# Minibinder mutants against a DUF6292 domain-containing protein

The target was a DUF6292 domain-containing protein from Streptosporangiaceae.

Target sequence: MGTPDRTDPRGHVHRADPRGYVQAVAAALAELGLENGGAVPDDRPGGPRRVLVIHFDGGFGTENINFADAEALRLGWDEERGWTLQEVLPGRFRPFRIDYHDLGLGLVPEPSQVAEVVRRALGEDLRLRPGEGPRLRRAADDDPALEAALAPYA

Starting binder: SGERALYSYYKFKEVELLQMLDEKNAEKLAKEFNKIVDEMKSKGLSIEEAEKKFKELIDKYRKIVQ

Predicted starting complex, target first:
Amino acid sequence: MGTPDRTDPRGHVHRADPRGYVQAVAAALAELGLENGGAVPDDRPGGPRRVLVIHFDGGFGTENINFADAEALRLGWDEERGWTLQEVLPGRFRPFRIDYHDLGLGLVPEPSQVAEVVRRALGEDLRLRPGEGPRLRRAADDDPALEAALAPYA
Amino acid sequence: SGERALYSYYKFKEVELLQMLDEKNAEKLAKEFNKIVDEMKSKGLSIEEAEKKFKELIDKYRKIVQ
Repeated sequence: MGTPDRTDPRGHVHRADPRGYVQAVAAALAELGLENGGAVPDDRPGGPRRVLVIHFDGGFGTENINFADAEALRLGWDEERGWTLQEVLPGRFRPFRIDYHDLGLGLVPEPSQVAEVVRRALGEDLRLRPGEGPRLRRAADDDPALEAALAPYA
Repeated sequence: SGERALYSYYKFKEVELLQMLDEKNAEKLAKEFNKIVDEMKSKGLSIEEAEKKFKELIDKYRKIVQ
């Protein structure tokens, strides 16, 4: 790996691609039996903000979990807020919603730690804090520590 | 494999669009989405066939919200 913290000669901080990190988390989930579709960028209009998701492929022991009512379930990584477990709740046709559950682990926790927290939350061993969690940084901020933490996974 | 993950990916996209569409278009999107899901279950669409149908559907309604 090159020099992850170097500054571009024009003064820009080098921005790492987070896909490798999120894929490492997807692999750690699979190692715990939480099968999934891997790391996928969240295709949203309107921004350079790095957001990726991991969609669960279902099955296994997760059918008897706290999220049994969920129509769909995914894990999201957001460079501003970190990790959330997200669910689509079925309901009356008009109020489909996405509920967020904050893992509270910061931006770049170890992949195995993320996977274990998710496993415990799905298995009733752990209650996650509702909501997206606090904004830990803005996407526009230069954050060499974040980039250095992401770079080894690229 | 990956049928549930494919469904989940597009279900999240559908819900995001439903929040932006007027009621008539939201009803149409929801019905068309469920029709693809029913085809997956009853006709055994391949992952590739289902993905193409979902992607075309989502893209159609993204254009409407522009």

Nothing was measured in the lab: every structure and outcome here was predicted by computer.

## E to N at position 16, E to R at position 23

These binder mutations were predicted to hurt binding badly, leaving no reliable placement on the target. E16, in helix 1, had formed a salt bridge with target R74 despite lying near acidic target D42. Asparagine lacks the charge for that bridge. At position 23 in helix 2, arginine may have repelled target R94.

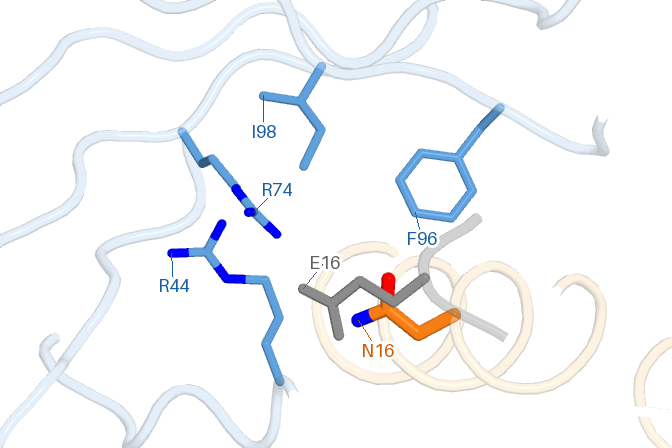
E to N at position 16 near target R44, R74, F96 and I98, with the old side chain gray, the new one orange and target residues blue. Each close-up shows one of several predicted models, with close polar atoms joined by dashes; the text goes by what most predictions agree on, which may be fewer bonds.

## E to M at position 14, R to Y at position 62

This pair was a predicted gain for binding and became the working design. E14 had made no consistent contact, whereas M14 lay against target F96, plausibly adding hydrophobic burial. In helix 3, Y62 gave up the salt bridge to target D43. Elsewhere, binder K11 took over from Y7 as the polar partner of target E71, while binder S1 and L18 gained hydrogen bonds to target D57 and R94.

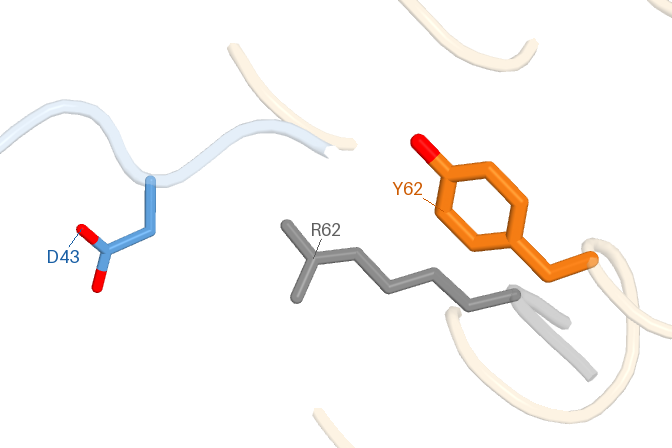
R to Y at position 62, beside target D43.

## V to T at position 15, E to T at position 23

With these mutations, the modelled complex seemed far more loosely bound, and its arrangement was uncertain. Binder V15 had nestled against target V88, F96, R97 and I98, a largely nonpolar patch that probably suited threonine's hydroxyl poorly. T23 also removed the charge that paired with target R94 in the working design.

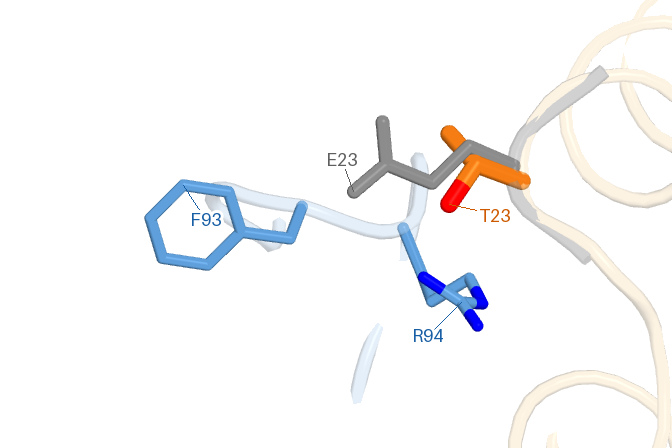
E to T at position 23, overlaid on the earlier pose near target F93 and R94.

## E to Y at position 16, A to T at position 26

The change was predicted to hurt binding severely, with no dependable docking. Tyrosine replaced the acid that paired with target R74 and touched I98, bringing bulk without charge. Binder A26, in helix 2, had only grazed target R94 and P95, making position 16 the likelier cause.

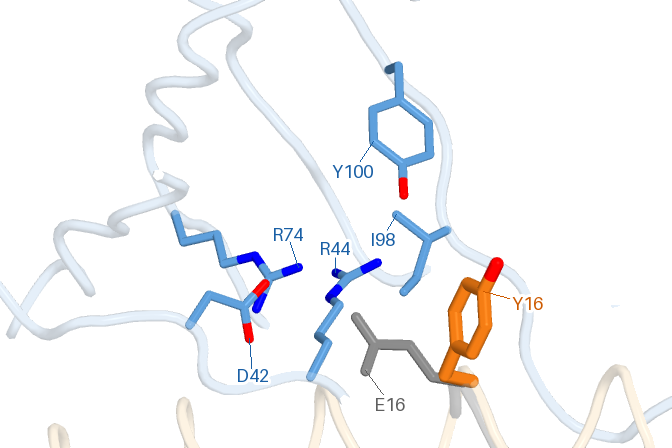
E to Y at position 16, overlaid on the earlier pose near target D42, R44, R74, I98 and Y100.

## A to L at position 5, K to E at position 11

This mutant was a large predicted loss for binding and could not be placed reliably. Binder K11 had bridged to target E71 while resting against A72, V88 and F96, so reversing its charge probably turned attraction into repulsion. A5's hydrogen bond to target D57 involved backbone, and leucine's effect there was unclear.

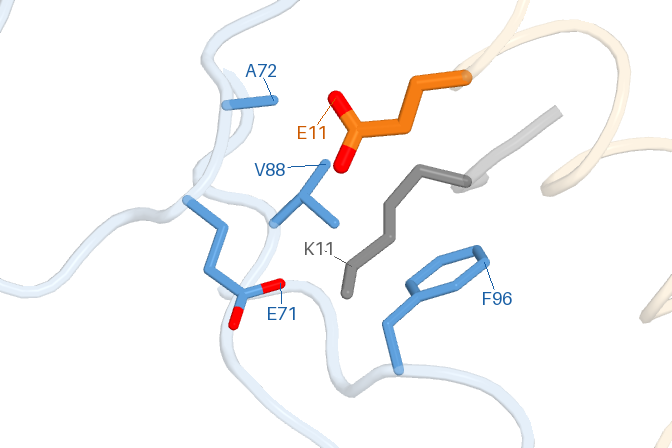
K to E at position 11, among target E71, A72, V88 and F96.

## K to D at position 13, A to H at position 26

With this pair, the predicted complex seemed much looser and had no trustworthy geometry. Binder K13 had formed a salt bridge with target D42 and a hydrogen bond to the D43 backbone. Aspartate would face that acidic loop with a like charge, and H26 may have crowded target R94 and P95.

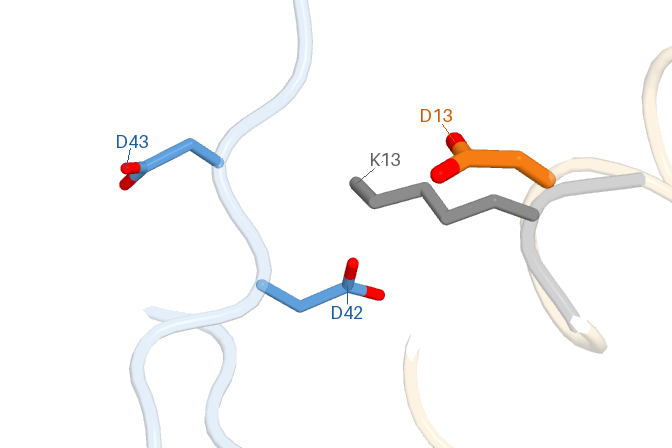
K to D at position 13, overlaid on the earlier pose near target D42 and D43.

## Y to A at position 9, L to M at position 18

The change was predicted to be about neutral for binding, and the working design stayed. Binder A9 still touched target H55 but no longer V40. M18 lay against target R94, P95 and F96, preserving leucine's hydrophobic contact without its backbone hydrogen bond. Binder E16 and A26 gained contacts with target R44 and R94, while K13 lost its bridge to target D42, suggesting that bridge was dispensable.

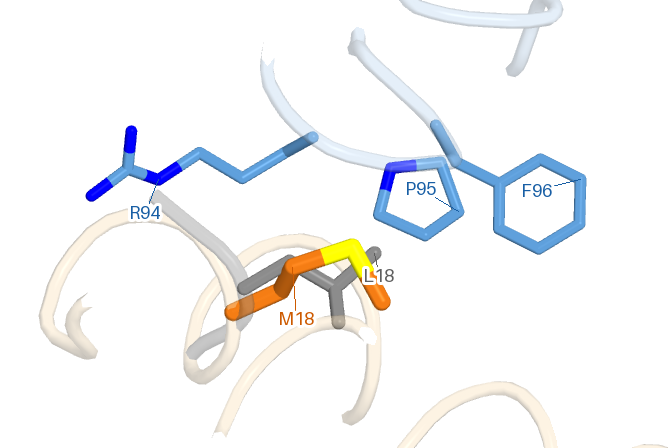
L to M at position 18, beside target R94, P95 and F96.

## Q to A at position 19, L to M at position 21

These mutations were a heavy predicted loss for binding, with the binder's position unresolved. Binder Q19 had hydrogen-bonded to the backbone of target F96, which alanine's side chain cannot do. L21, in a binder loop, had made a backbone hydrogen bond to target R94 that methionine could in principle have kept.

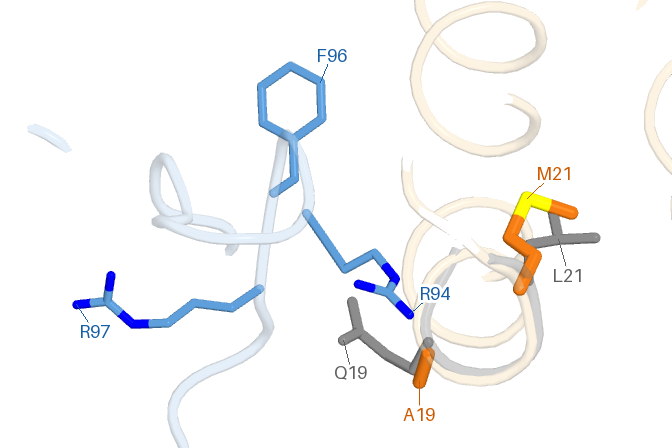
Q to A at position 19 and L to M at position 21, overlaid on the earlier pose near target R94, F96 and R97.

## F to D at position 12, L to S at position 18

With these mutations, the complex seemed far more loosely bound in the prediction, without a credible fit. Binder F12 had rested on the target's strands, against H55, A72, L73, R74, Q86, E87, V88 and I98. Burying aspartate there was probably costly, and serine offered little to replace L18 against target P95 and F96.

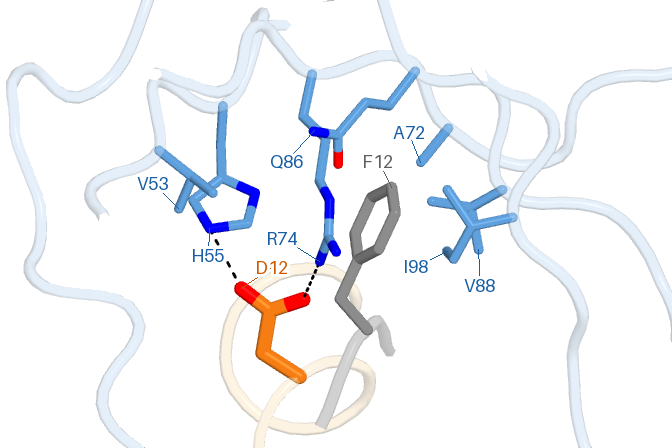
F to D at position 12, among target V53, H55, A72, R74, Q86, V88 and I98.

## Y to D at position 7, F to M at position 12

The change was predicted to hurt binding greatly, and no reliable pose emerged. Methionine is hydrophobic but may not have covered the target's strands as F12's flat ring had. Binder Y7 had only brushed target E71, though aspartate could have repelled it.

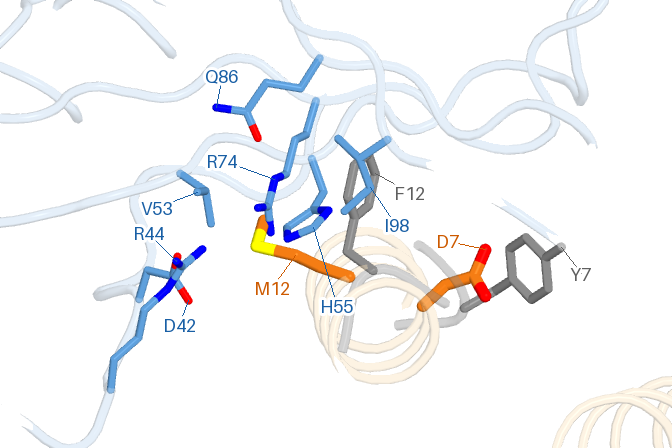
F to M at position 12 and Y to D at position 7, overlaid on the earlier pose near target H55, R74, Q86 and I98.

## Y to R at position 9, F to L at position 12

This mutant was a large computed loss for binding, with uncertain docking. Binder Y9 had lain against target V40 and H55. Its ring had been expendable in the alanine mutant, pointing to leucine's smaller, nonaromatic surface at position 12, although arginine could have caused trouble of its own.

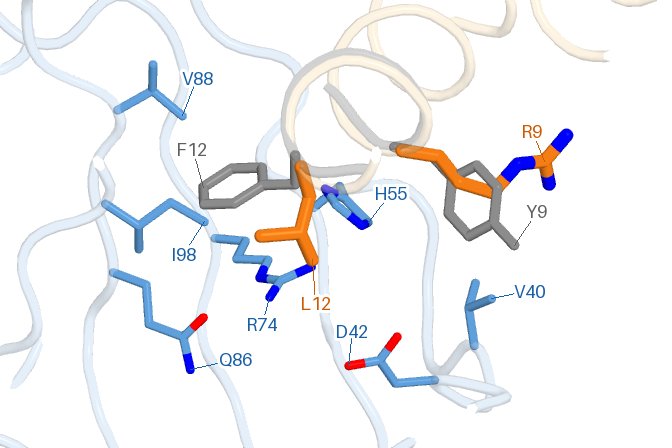
F to L at position 12 and Y to R at position 9, overlaid on the earlier pose near target V40, H55, R74 and V88.

## F to M at position 12, Q to A at position 19

With this pair, the modelled complex seemed much more loosely bound and could not be assembled confidently. The binder lost both its ring on the target's strands and its amide facing the target F96 backbone. Each mutation had appeared in another poor mutant, but never alone.

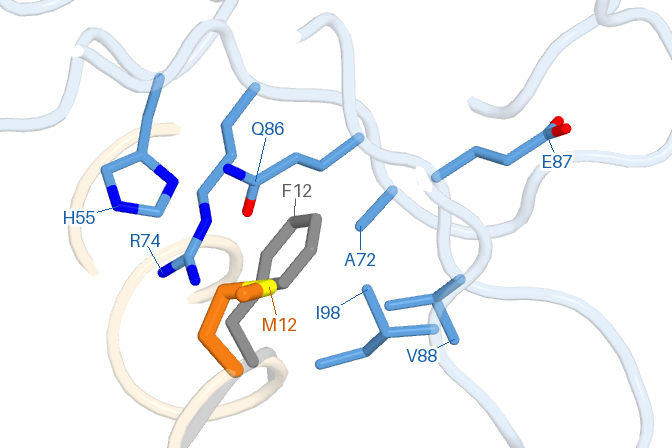
F to M at position 12, overlaid on the earlier pose near target H55, A72, R74, V88 and I98.

## M to Q at position 14, N to D at position 34

The change was predicted to hurt binding sharply. Polar Q14 only skimmed target F96, where methionine had rested, while position 34 in helix 2 made no consistent contact either way. Binder S1, K11 and L21 also lost polar links to target D57, E71 and R94. This supported a role for hydrophobic contact at position 14, though D34 could have acted indirectly.

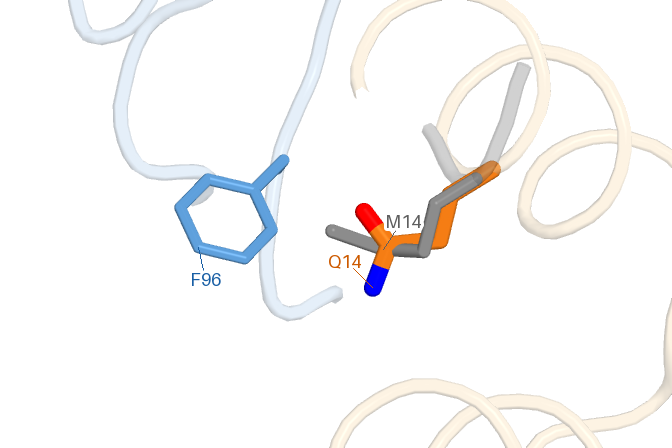
M to Q at position 14, beside target F96.

## A to I at position 5, M to E at position 20

This pair was a predicted gain for binding and became the working design. Binder A5 had offered a backbone hydrogen bond to target D57, whereas I5 lay against target N36, G37, H55 and D57, probably filling spare room. Position 20 made no consistent contact before or after, so isoleucine was the likelier contributor. Binder K13 lost its bridge to target D42.

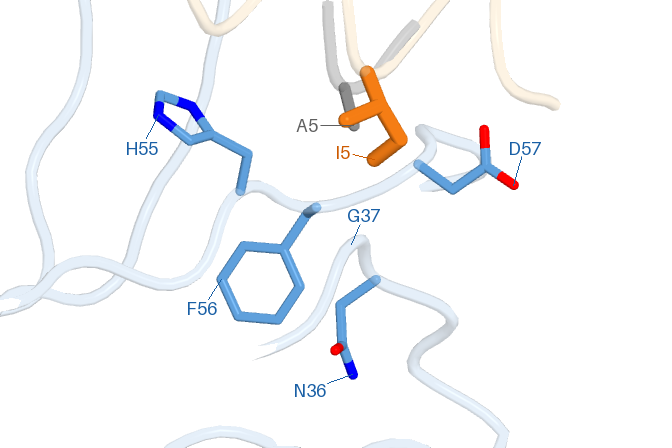
A to I at position 5, among target N36, G37, H55, F56 and D57.

## K to M at position 11, A to L at position 26

With these mutations, the predicted complex seemed more loosely bound. Binder M11 kept contact with target E71, V88 and F96 and added A72, but could not form the salt bridge. L26 reached target R94, while binder Q19 and L21 lost hydrogen bonds to target F96 and R94. A regained bond from binder Y7 to target E71 apparently did not compensate.

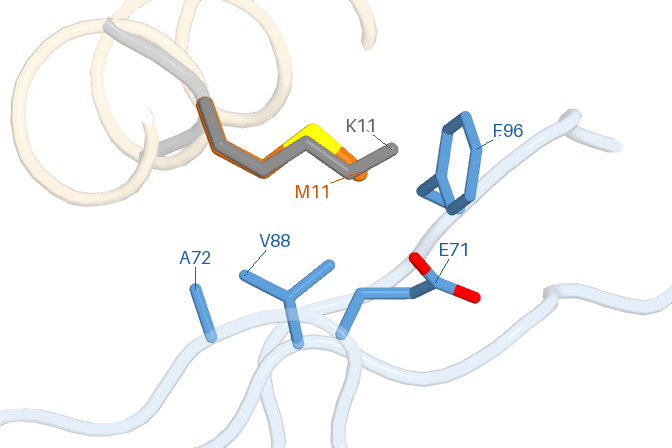
K to M at position 11, among target E71, A72, V88 and F96.

## F to A at position 12, D to L at position 22

The change was predicted to hurt binding badly, leaving the placement unreliable. Alanine probably left a cavity where F12 had covered the target's strands. Binder loop residue D22 had made only glancing contact with target R94.

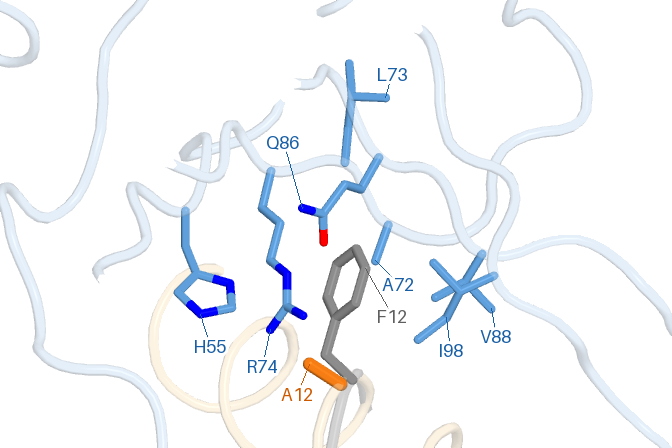
F to A at position 12, overlaid on the earlier pose near target H55, A72, R74, V88 and I98.

## E to Q at position 16, D to E at position 22

This mutant was a major predicted loss for binding, without a dependable pose. Glutamine kept glutamate's shape but not its charge, while position 22 stayed acidic. That made the lost salt bridge to target R74 the likeliest explanation.

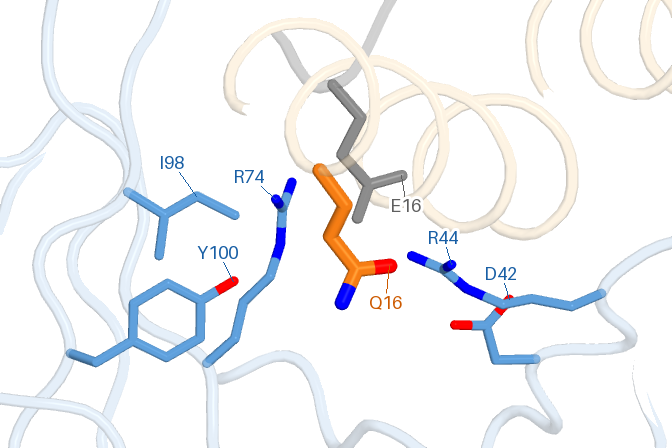
E to Q at position 16, near target D42, R44, R74, I98 and Y100.

## E to S at position 16, Q to L at position 19

With this pair, the computed complex seemed far looser and its geometry was uncertain. Serine could not form a salt bridge with target R74, and leucine's side chain could not hydrogen-bond to the target F96 backbone. Either loss may have been responsible.

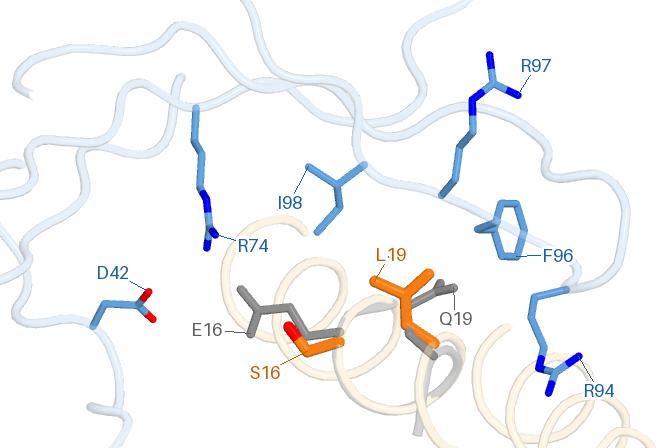
Q to L at position 19 and E to S at position 16, overlaid on the earlier pose near target D42, R74, F96 and I98.

## The best design

The best design carried A to I at position 5, E to M at position 14, M to E at position 20 and R to Y at position 62. It was predicted to bind far better than the start, with a confidently modelled interface.

Final binder: SGERILYSYYKFKMVELLQELDEKNAEKLAKEFNKIVDEMKSKGLSIEEAEKKFKELIDKYYKIVQ

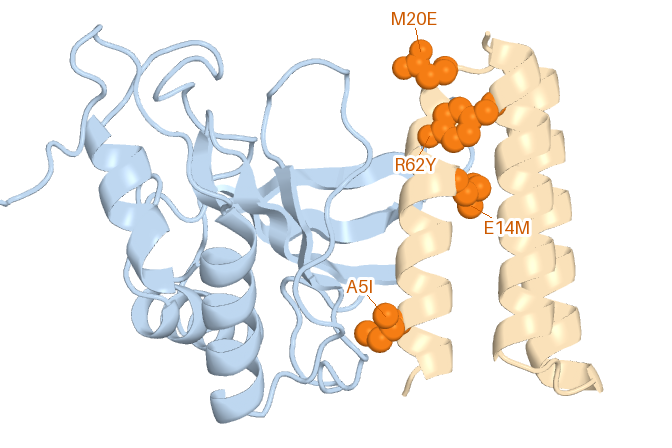
The final complex, with the target pale blue, the binder pale orange and side chains that differ from the start as orange spheres.

## What the predictions favored

Binder helix 1 carried the interface. All mutations came in pairs, so preferences at single positions were inferred.

The predictions favored an aromatic F12 on the target's strands, with hydrophobic V15, M14 and L18 (or M18) around target F96, and I5 beside target H55 and D57. They also favored acidic E16 facing target R74, basic K11 facing target E71, and Q19's amide reaching the target F96 backbone. The binder's Y9 ring and R62 salt bridge appeared dispensable.

The changes to avoid were replacing F12, even with another hydrophobic residue, removing the charge at 11 or 16, losing the amide at 19, putting polar side chains at 14, 15 or 18, and placing an acid at 13 opposite target D42 and D43.